# Mutating a nanobody against a bacterial GAF domain-containing protein

The target is a bacterial GAF domain-containing protein.

Target sequence: MIAPPAATETKRLKVLWQYEVLDTVPEEVFDDLTELAATICEAPMALISLVDENRQWFKSKIGLTISETSRGHSFCAYAITQPGLFIVPDATLDPRFASSPMVVSEPKIRFYAGAPLITPDGHALGTLCVLDKVARQLGPNQREALRILAHHVVSQLELRRRSRELNNARQKNRHLQHQLSQLRAELAAAHDQLAKRAPRVCPQSPGRRKKRGQT

Starting nanobody, numbered sequentially rather than by an antibody scheme: QVQLQESGGGLVQPGGSLRLSCAASGLTPIISRIGWFRQAPGKEREFVAMIRIRTGGTDYADSVKGRFTISRDNGKNTVYLQMDSLKPEDTAVYYCAAALLLIPSFRDESNIASWGQGTQVTVSS

Predicted starting complex, target first:
């Protein structure tokens, strides 16, 4: 197994954190995609798993009650280091996972298939994955569905981030408009003060009129 | 074909509690959400609460948040609505409702695939 270079992993984590999705409440759009993955793949467990610095954290989960695990020995941590769909037909026969806590103890995972969540700039944030307690395979349509659904998970993450960035820009714009209004008022007041202190030069413009009285 | 059977309605004093049950039969993998709507006399039917069967995510109308709790039975196809701190304005016929995957919103009754027959809840002194 090849770990990514430290500089690449550092950038991957910074990109992940920019989505501000870790430790957030469940959201319907992600649960929809996880439920579809489980249904189409006929799997009892499915996750949207995000690989943080020291943990994998589940934005959406079916068949598990825990919200995260350590990153070590996780299927998802291996899956993000490889291109394409990562499939382990029988975890007990795979030296990478045969002694993993999730394989030797409950839930006693036997099968894993994960599609990496690749951002537009090429970073793998985690996986959309399905798991089973029995060794198995996925058919071609199930594999393609998992790839397609993973692309949609990334699309939802992108939409979510852009919506937050747009809202932040709107708030900054409103703040700047308020500051501009205050500065305009201050400038007008300063000009009024300067006009009151400037002595009038003898008039050379015959049509000049006094301002009408205030009311 | 999903069939929904409500039970647990009745008469209760203000501040009291009731638990409604919705027994579901004929669930298929594409039924993702079960929840409750209510209709007071002379009013339109309104969303109350929803639970996602497999992921456990919930949603509540603002008028019931903090007082009502939706849950499901482990291993059985029964959804519960625990109603605490009941008020006279909670008086209504309560309907169990089921919806498919990929609906735009459970809150919109037009997205509901199946309805129960309703159970009366009356809150009065």
């Amino acid at each position: 197994m090849i770990a990514p270079p430290a500089a690449t992993e550092t950038k991957r984590l910074k990109v992940l954190w920019q989505y501000e999705v870790l430790d957030t409440v469940p959201e319907e759009v992600f649960d929809d995609l996880t439920e579809l993955a489980a249904t189409i793949c006929e799997a009892p467990m499915a996750l949207i798993s995000l690989v943080d610095e020291n943990r994998q954290w589940f934005k959406s989960k079916i068949g598990l009650t825990i919200s995260e695990t350590s990153r070590g020995h996780s299927f998802c941590a291996y899956a993000i280091t490889q291109p394409g769909l990562f499939i382990v037909p029988d975890a007990t026969l795979d030296p990478r996972f045969a002694s993993s806590p999730m394989v030797v103890s409950e839930p006693k995972i036997r099968f894993y298939a994960g599609a990496p969540l690749i951002t537009p700039d090429g970073h793998a944030l985690g996986t959309l994955c399905v798991l089973d307690k029995v060794a198995r395979q996925l058919g071609p349509n199930q594999r393609e569905a998992l790839r397609i659904l993973a692309h949609h998970v990334v699309s939802q993450l992108e939409l979510r981030r852009r919506s937050r960035e747009l809202n932040n820009a709107r708030q900054k714009n409103r703040h700047l408009q308020h500051q501009l209004s205050q500065l305009r008022a201050e400038l007008a007041a300063a000009h009024d003060q300067l006009a009151k202190r400037a002595p009038r030069v003898c008039p050379q413009s015959p049509g000049r009129r006094k301002k009408r009285g205030q009311t | 074909q999903v069939q929904l059977q409500e039970s647990g309605g009745g008469l209760v004093q203000p501040g009291g509690s009731l638990r409604l049950s919705c027994a579901a039969s004929g669930l298929t993998p594409i039924i993702s959400r079960i929840g409750w709507f209510r209709q007071a006399p002379g009013k339109e039917r309104e969303f109350v609460a929803m639970i996602r069967i497999r992921t456990g995510g919930t949603d509540y109308a603002d008028s019931v948040k903090g007082r009502f709790t939706i849950s499901r039975d482990n291993g059985k196809n029964t959804v519960y609505l625990q109603m605490d701190s009941l008020k006279p304005e909670d008086t209504a016929v309560y309907y169990c409702a089921a919806a498919l995957l990929l609906i735009p919103s459970f809150r919109d009754e037009s997205n509901i695939a199946s309805w129960g027959q309703g159970t009366q809840v009356t809150v009065s002194s």

Every structure and binding effect described here is predicted by computation, not measured.

## Trial 1: G57Y + I103F

G57Y + I103F is predicted to tighten the binder's hold on the target. In CDR2, G57 makes no steady contact, whereas Y57 packs against target P26 and E28, where a loop meets a helix. CDR3 position 103 makes no lasting contact with either side chain, and binder R33 loses its salt bridge to target E28. The ring against proline is the likelier source of the gain, though neither mutation is tested alone. Both enter the template, the best design so far.

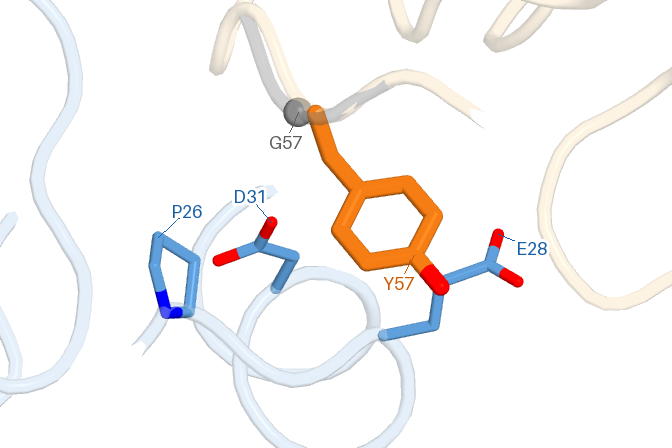
G57Y near target P26, E28 and D31, with the old side chain gray, the new one orange and target residues blue. Throughout, dashed lines are the polar contacts of just the one model drawn; only those that persist from model to model count as bonds in the text.

## Trial 2: R52I + L101V

R52I + L101V appears to impair predicted binding severely. In the template, R52 of CDR2 forms salt bridges with target E28, D32 and E35, while L101 of CDR3 packs on target E35 and L36. Isoleucine cannot pair with this acidic helical face, and valine has less reach than leucine. Either loss could explain why the variant has no reliable pose. The template stands.

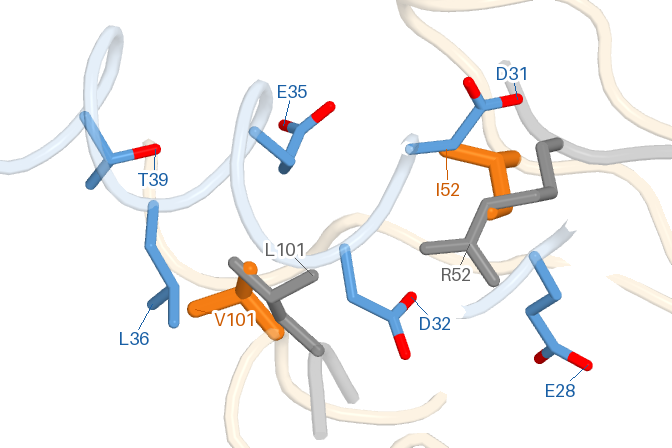
R52I + L101V with target E28, D31, D32, E35 and L36.

## Trial 3: R33T + L101F

Here the binder carries R33T + L101F and falls far below the template in predicted binding. R33 of CDR1 only grazes target E28, but threonine removes a positive charge near an acidic surface. Phenylalanine may be too bulky for the place L101 occupies against target E35 and L36. No dependable complex emerges to separate these explanations, and both mutations are dropped.

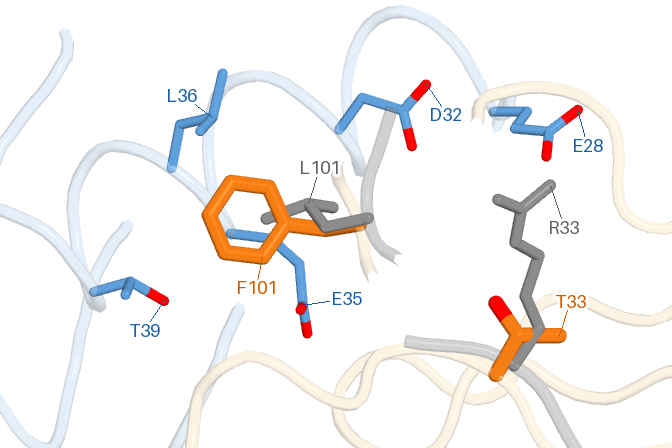
R33T + L101F with target E28, D32, E35 and L36.

## Trial 4: T55Q + L101Y

T55Q + L101Y makes the nanobody a much weaker binder in the model, with no trustworthy pose. T55 of CDR2 hydrogen-bonds to target D31 and packs on D31, E35 and the strand residue I62. The longer glutamine may not fit between helix and strand, and tyrosine again puts a ring in place of L101. Neither is kept.

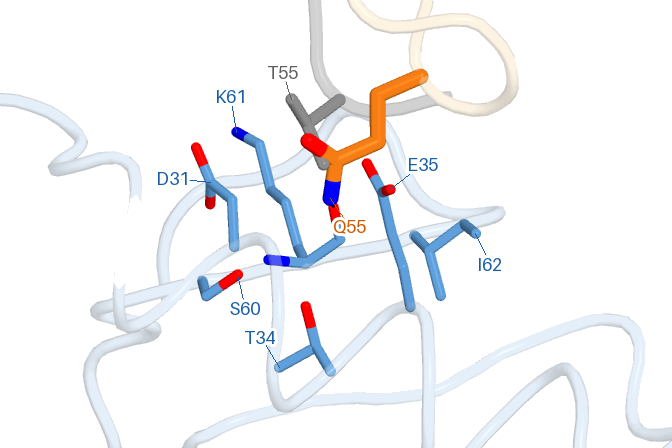
T55Q with target D31, E35, K61 and I62.

## Trial 5: L101F + L102F

The model suggests that L101F + L102F leaves affinity far lower than before. Both CDR3 leucines rest on target L36, a hydrophobic spot among acidic residues. Phenylalanines preserve the nonpolar character, yet the binder is no longer placed with confidence, which suggests that shape matters here too. The leucines stay.

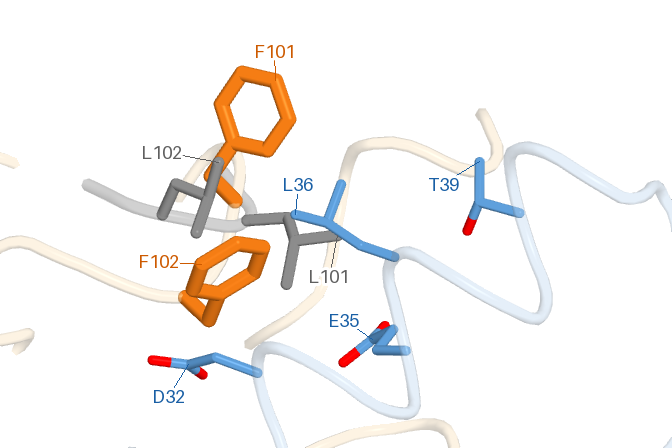
L101F + L102F with target D32, E35, L36 and T39.

## Trial 6: S32K + T55S

S32K + T55S greatly loosens the predicted hold and leaves the pose uncertain. S32 of CDR1 only brushes target E35, where a lysine might complement the charge but needs much more room. Serine at 55 keeps the hydroxyl that could bond to target D31, but lacks threonine's methyl group for packing. Either change may be responsible, and the template is retained.

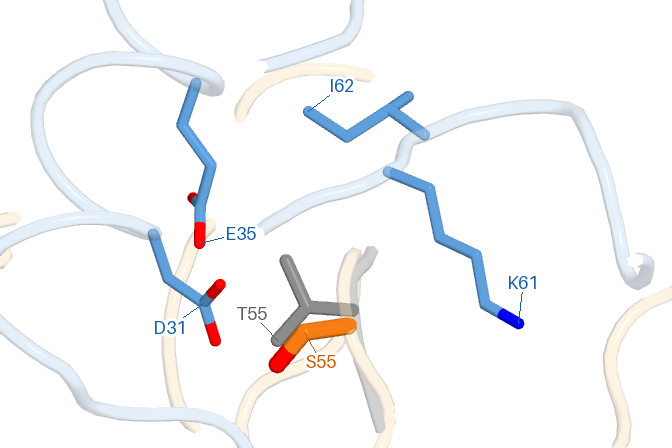
T55S, with the variant laid onto the earlier design's pose, beside target D31, E35, K61 and I62.

## Trial 7: P104R

P104R appears to impair computed binding sharply, and no reliable pose remains. P104 of CDR3 has no steady target contact, so the contacts do not explain the result. Proline restricts the backbone and may help position the nearby binder residues L101 and L102. It stays in the template.

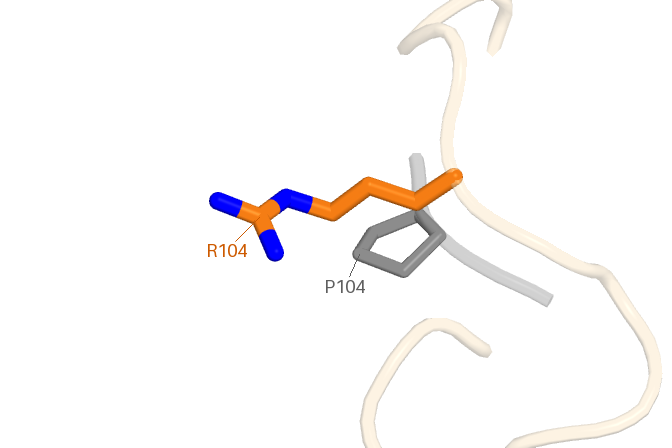
P104R, with no target residue close enough to be drawn.

## Trial 8: R52N + R54T

With R52N + R54T, the binder is predicted to underperform the template by a wide margin. The pair removes R52, the partner of the target's acidic cluster, and its CDR2 neighbor R54, which hydrogen-bonds to target T39 and packs on I62. The shorter, neutral replacements probably supply neither the reach nor the attraction. The pose becomes unreliable, and both arginines are retained.

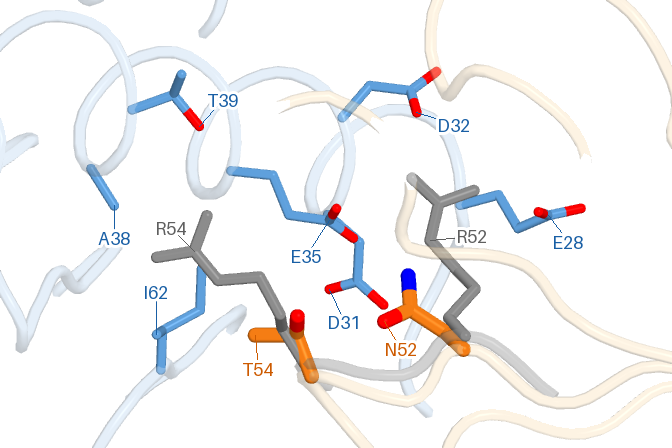
R52N + R54T, with the variant laid onto the earlier design's pose, beside target E28, D32, E35, T39 and I62.

## Trial 9: G56D

G56D makes the nanobody a stronger binder in the model. G56 of CDR2 has no steady contact, but D56 forms a salt bridge with target K61, a positive strand residue at this largely acidic site. Elsewhere, binder R33 regains its bridge to target E28, binder R52 gains one to target D31 while ceasing to pack on E28, and binder L101 adds packing on target D32. The gain plausibly reflects both the new pair and these adjustments. D56 joins the template.

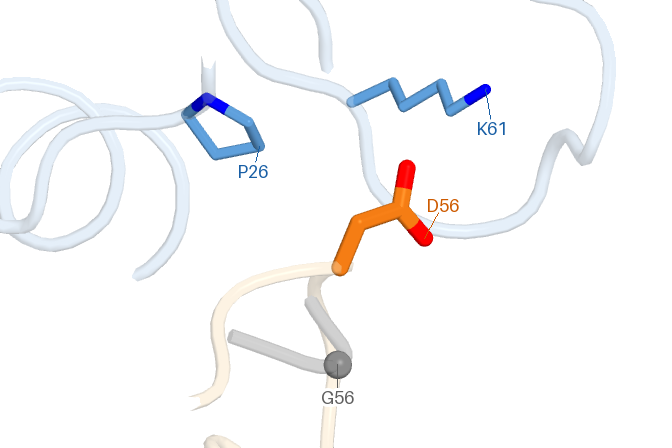
G56D with target P26 and K61.

## Trial 10: R54L

The model suggests that R54L leaves affinity much lower than before. L54 packs on target E35 and I62 but cannot reproduce the hydrogen bond from R54 to target T39. The contacts just gained by binder R33, R52 and L101 also disappear. This template's arrangement may depend on R54, which is kept.

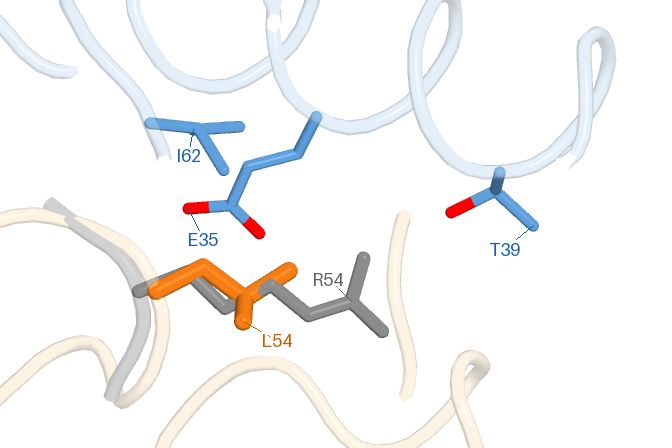
R54L with target E35, T39 and I62.

## Trial 11: I53R + D56G

I53R + D56G tightens the predicted hold. Position 53 in CDR2 makes no steady contact as isoleucine or arginine, and restoring G56 gives up the bridge to target K61. Binder R52 packs on target E28 again but loses its bridge to D31, and binder R33 loses its bridge to target E28.

These contacts do not explain the gain. However, the variant differs from the weaker trial 1 design only by I53R, which points to the arginine, perhaps acting through long-range attraction to the acidic surface. This becomes the template.

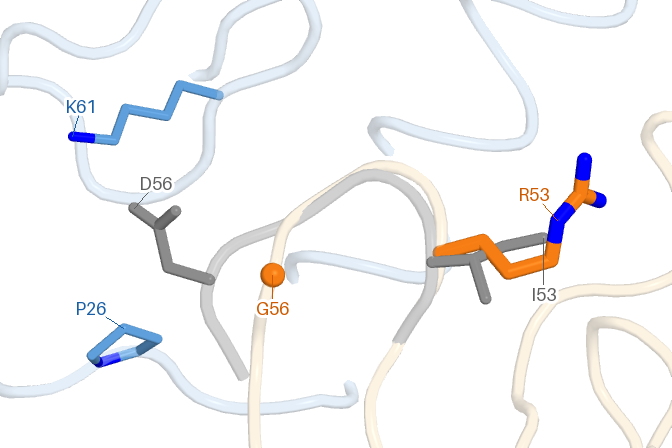
I53R + D56G with target P26 and K61.

## Trial 12: S32Y + R54L

S32Y + R54L appears to do serious harm to modelled binding. In this template, binder R54 only packs on target I62, a role leucine could plausibly fill. Tyrosine is far larger than binder S32, which lies just within reach of target E35. Without a credible pose, this trial alone cannot apportion the loss, and the pair is discarded.

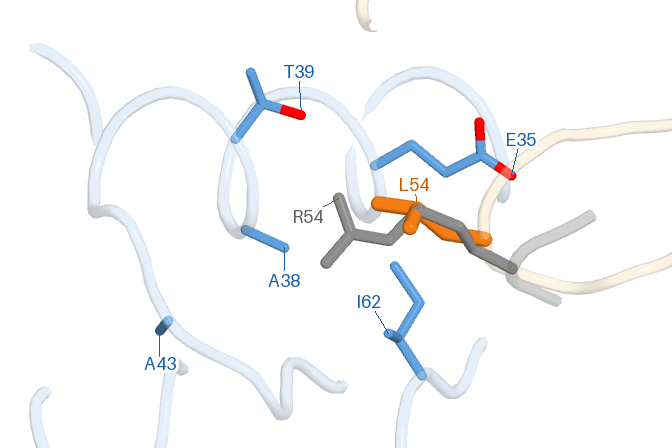
R54L with target E35, A38, T39, A43 and I62.

## Trial 13: S32I + T55S

Carrying S32I + T55S, the binder trails the template badly in predicted binding and has no dependable pose. Isoleucine puts a branched, nonpolar group near target E35, while serine again trims the threonine that packs on target D31, E35 and I62. As in trial 6, the two effects cannot be separated. The template is unchanged.

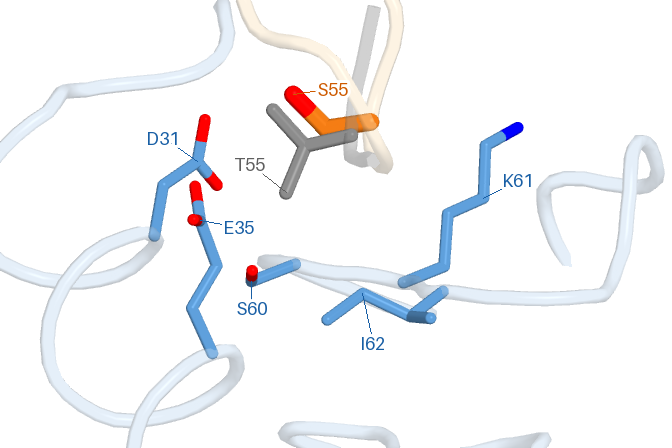
T55S, with the variant laid onto the earlier design's pose, beside target D31, E35, S60, K61 and I62.

## Trial 14: R54L + P104R

R54L + P104R yields a binder predicted to be weaker. L54 maintains packing on target I62 and adds E35, while R104, like the proline, makes no steady contact. Binder L102 loses its packing on target D32 and L36, and binder F103 now touches target D32. This exchange suggests an unfavorable shift in CDR3, and neither mutation is adopted.

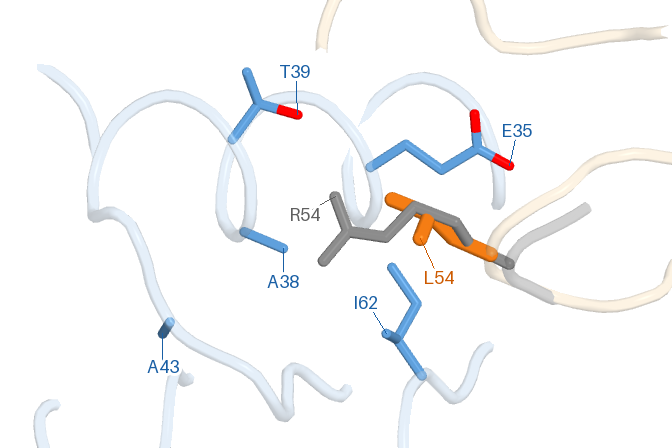
R54L with target E35, A38, T39, A43 and I62.

## Trial 15: S32Y

The model suggests that S32Y leaves affinity far lower than before, with no reliable pose. This mutation alone is therefore enough to account for trial 12. Binder S32 makes only marginal contact with target E35, yet lysine, isoleucine and tyrosine all appear in much weaker variants, suggesting little room for a larger side chain. Serine stays.

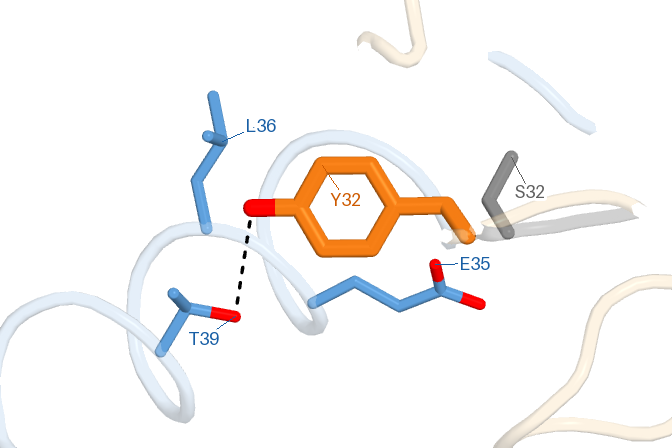
S32Y with target E35, L36 and T39.

## Trial 16: R54L

R54L leaves the predicted hold about as it was. L54 packs on target E35 and I62, while binder L102 loses contact with target L36. Unlike in trial 10, R54 has no hydrogen bond to target T39 to surrender, which may explain the tolerance. The result also implicates P104R in the loss in trial 14. With no gain, the template keeps R54.

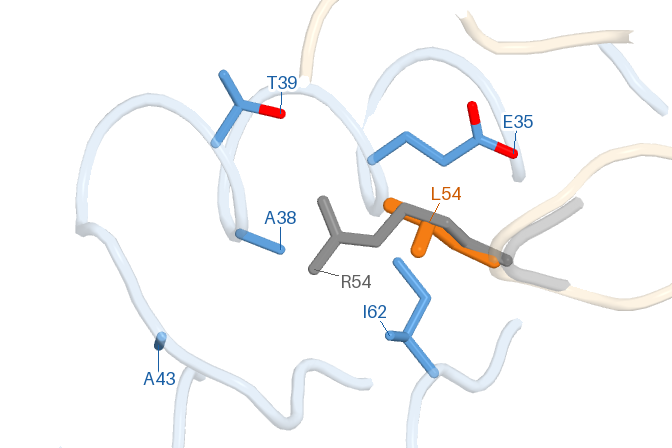
R54L with target E35, A38, T39, A43 and I62.

## Trial 17: R54E + L102F

R54E + L102F appears to impair predicted binding greatly, leaving the pose unresolved. Glutamate replaces the arginine that packs on target I62 and may be repelled by nearby target E35. Phenylalanine may disturb the fit that L102 has against target D32 and L36. Neither effect is isolated, and neither mutation is kept.

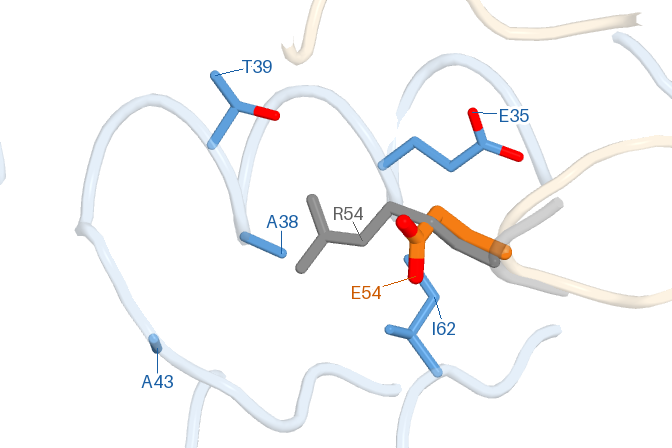
R54E with target E35, A38, T39, A43 and I62.

## The best design and what the target favors

The best design comes from trial 11 and carries I53R + G57Y + I103F. It has a confidently modelled interface and is predicted to bind far better than the starting nanobody.

Final sequence: QVQLQESGGGLVQPGGSLRLSCAASGLTPIISRIGWFRQAPGKEREFVAMIRRRTGYTDYADSVKGRFTISRDNGKNTVYLQMDSLKPEDTAVYYCAAALLLFPSFRDESNIASWGQGTQVTVSS

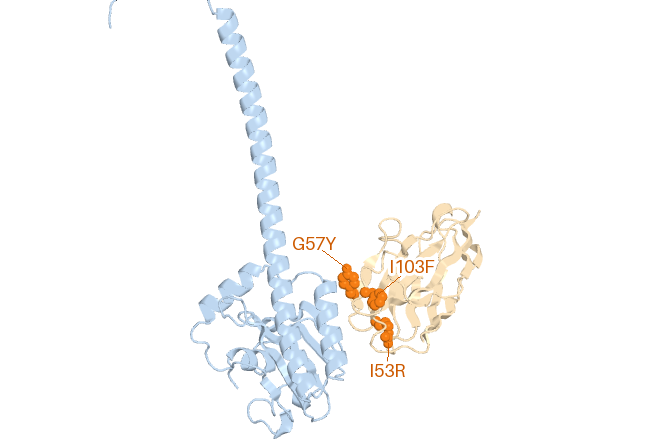
The whole final complex, with the target pale blue, the binder pale orange and side chains that differ from the start as orange spheres.

The predictions favor positive charge facing the target's acidic helical surface, with binder R52 bridging to target E28, D32 and E35, and R53 perhaps helping from a distance. Close packing surrounds this center. Binder T55 offers a compact hydrogen-bond donor to target D31 beside I62, Y57 lays a ring against target P26 and E28, and L101 and L102 cover target L36 and D32. Binder position 54 needs to pack on target I62, and arginine is the safer choice because leucine is tolerated in only one of two templates. An aspartate at binder position 56 can pair with target K61, but the best design does without it.

The predictions argue against tyrosine at binder position 32 and against exchanging P104 for arginine, although neither original residue makes a substantial contact. On the weaker evidence of paired mutations, they also discourage other large residues at 32, removing R33 or R52, resizing T55, an acid at 54, valine at 101, and aromatic rings at 101 or 102.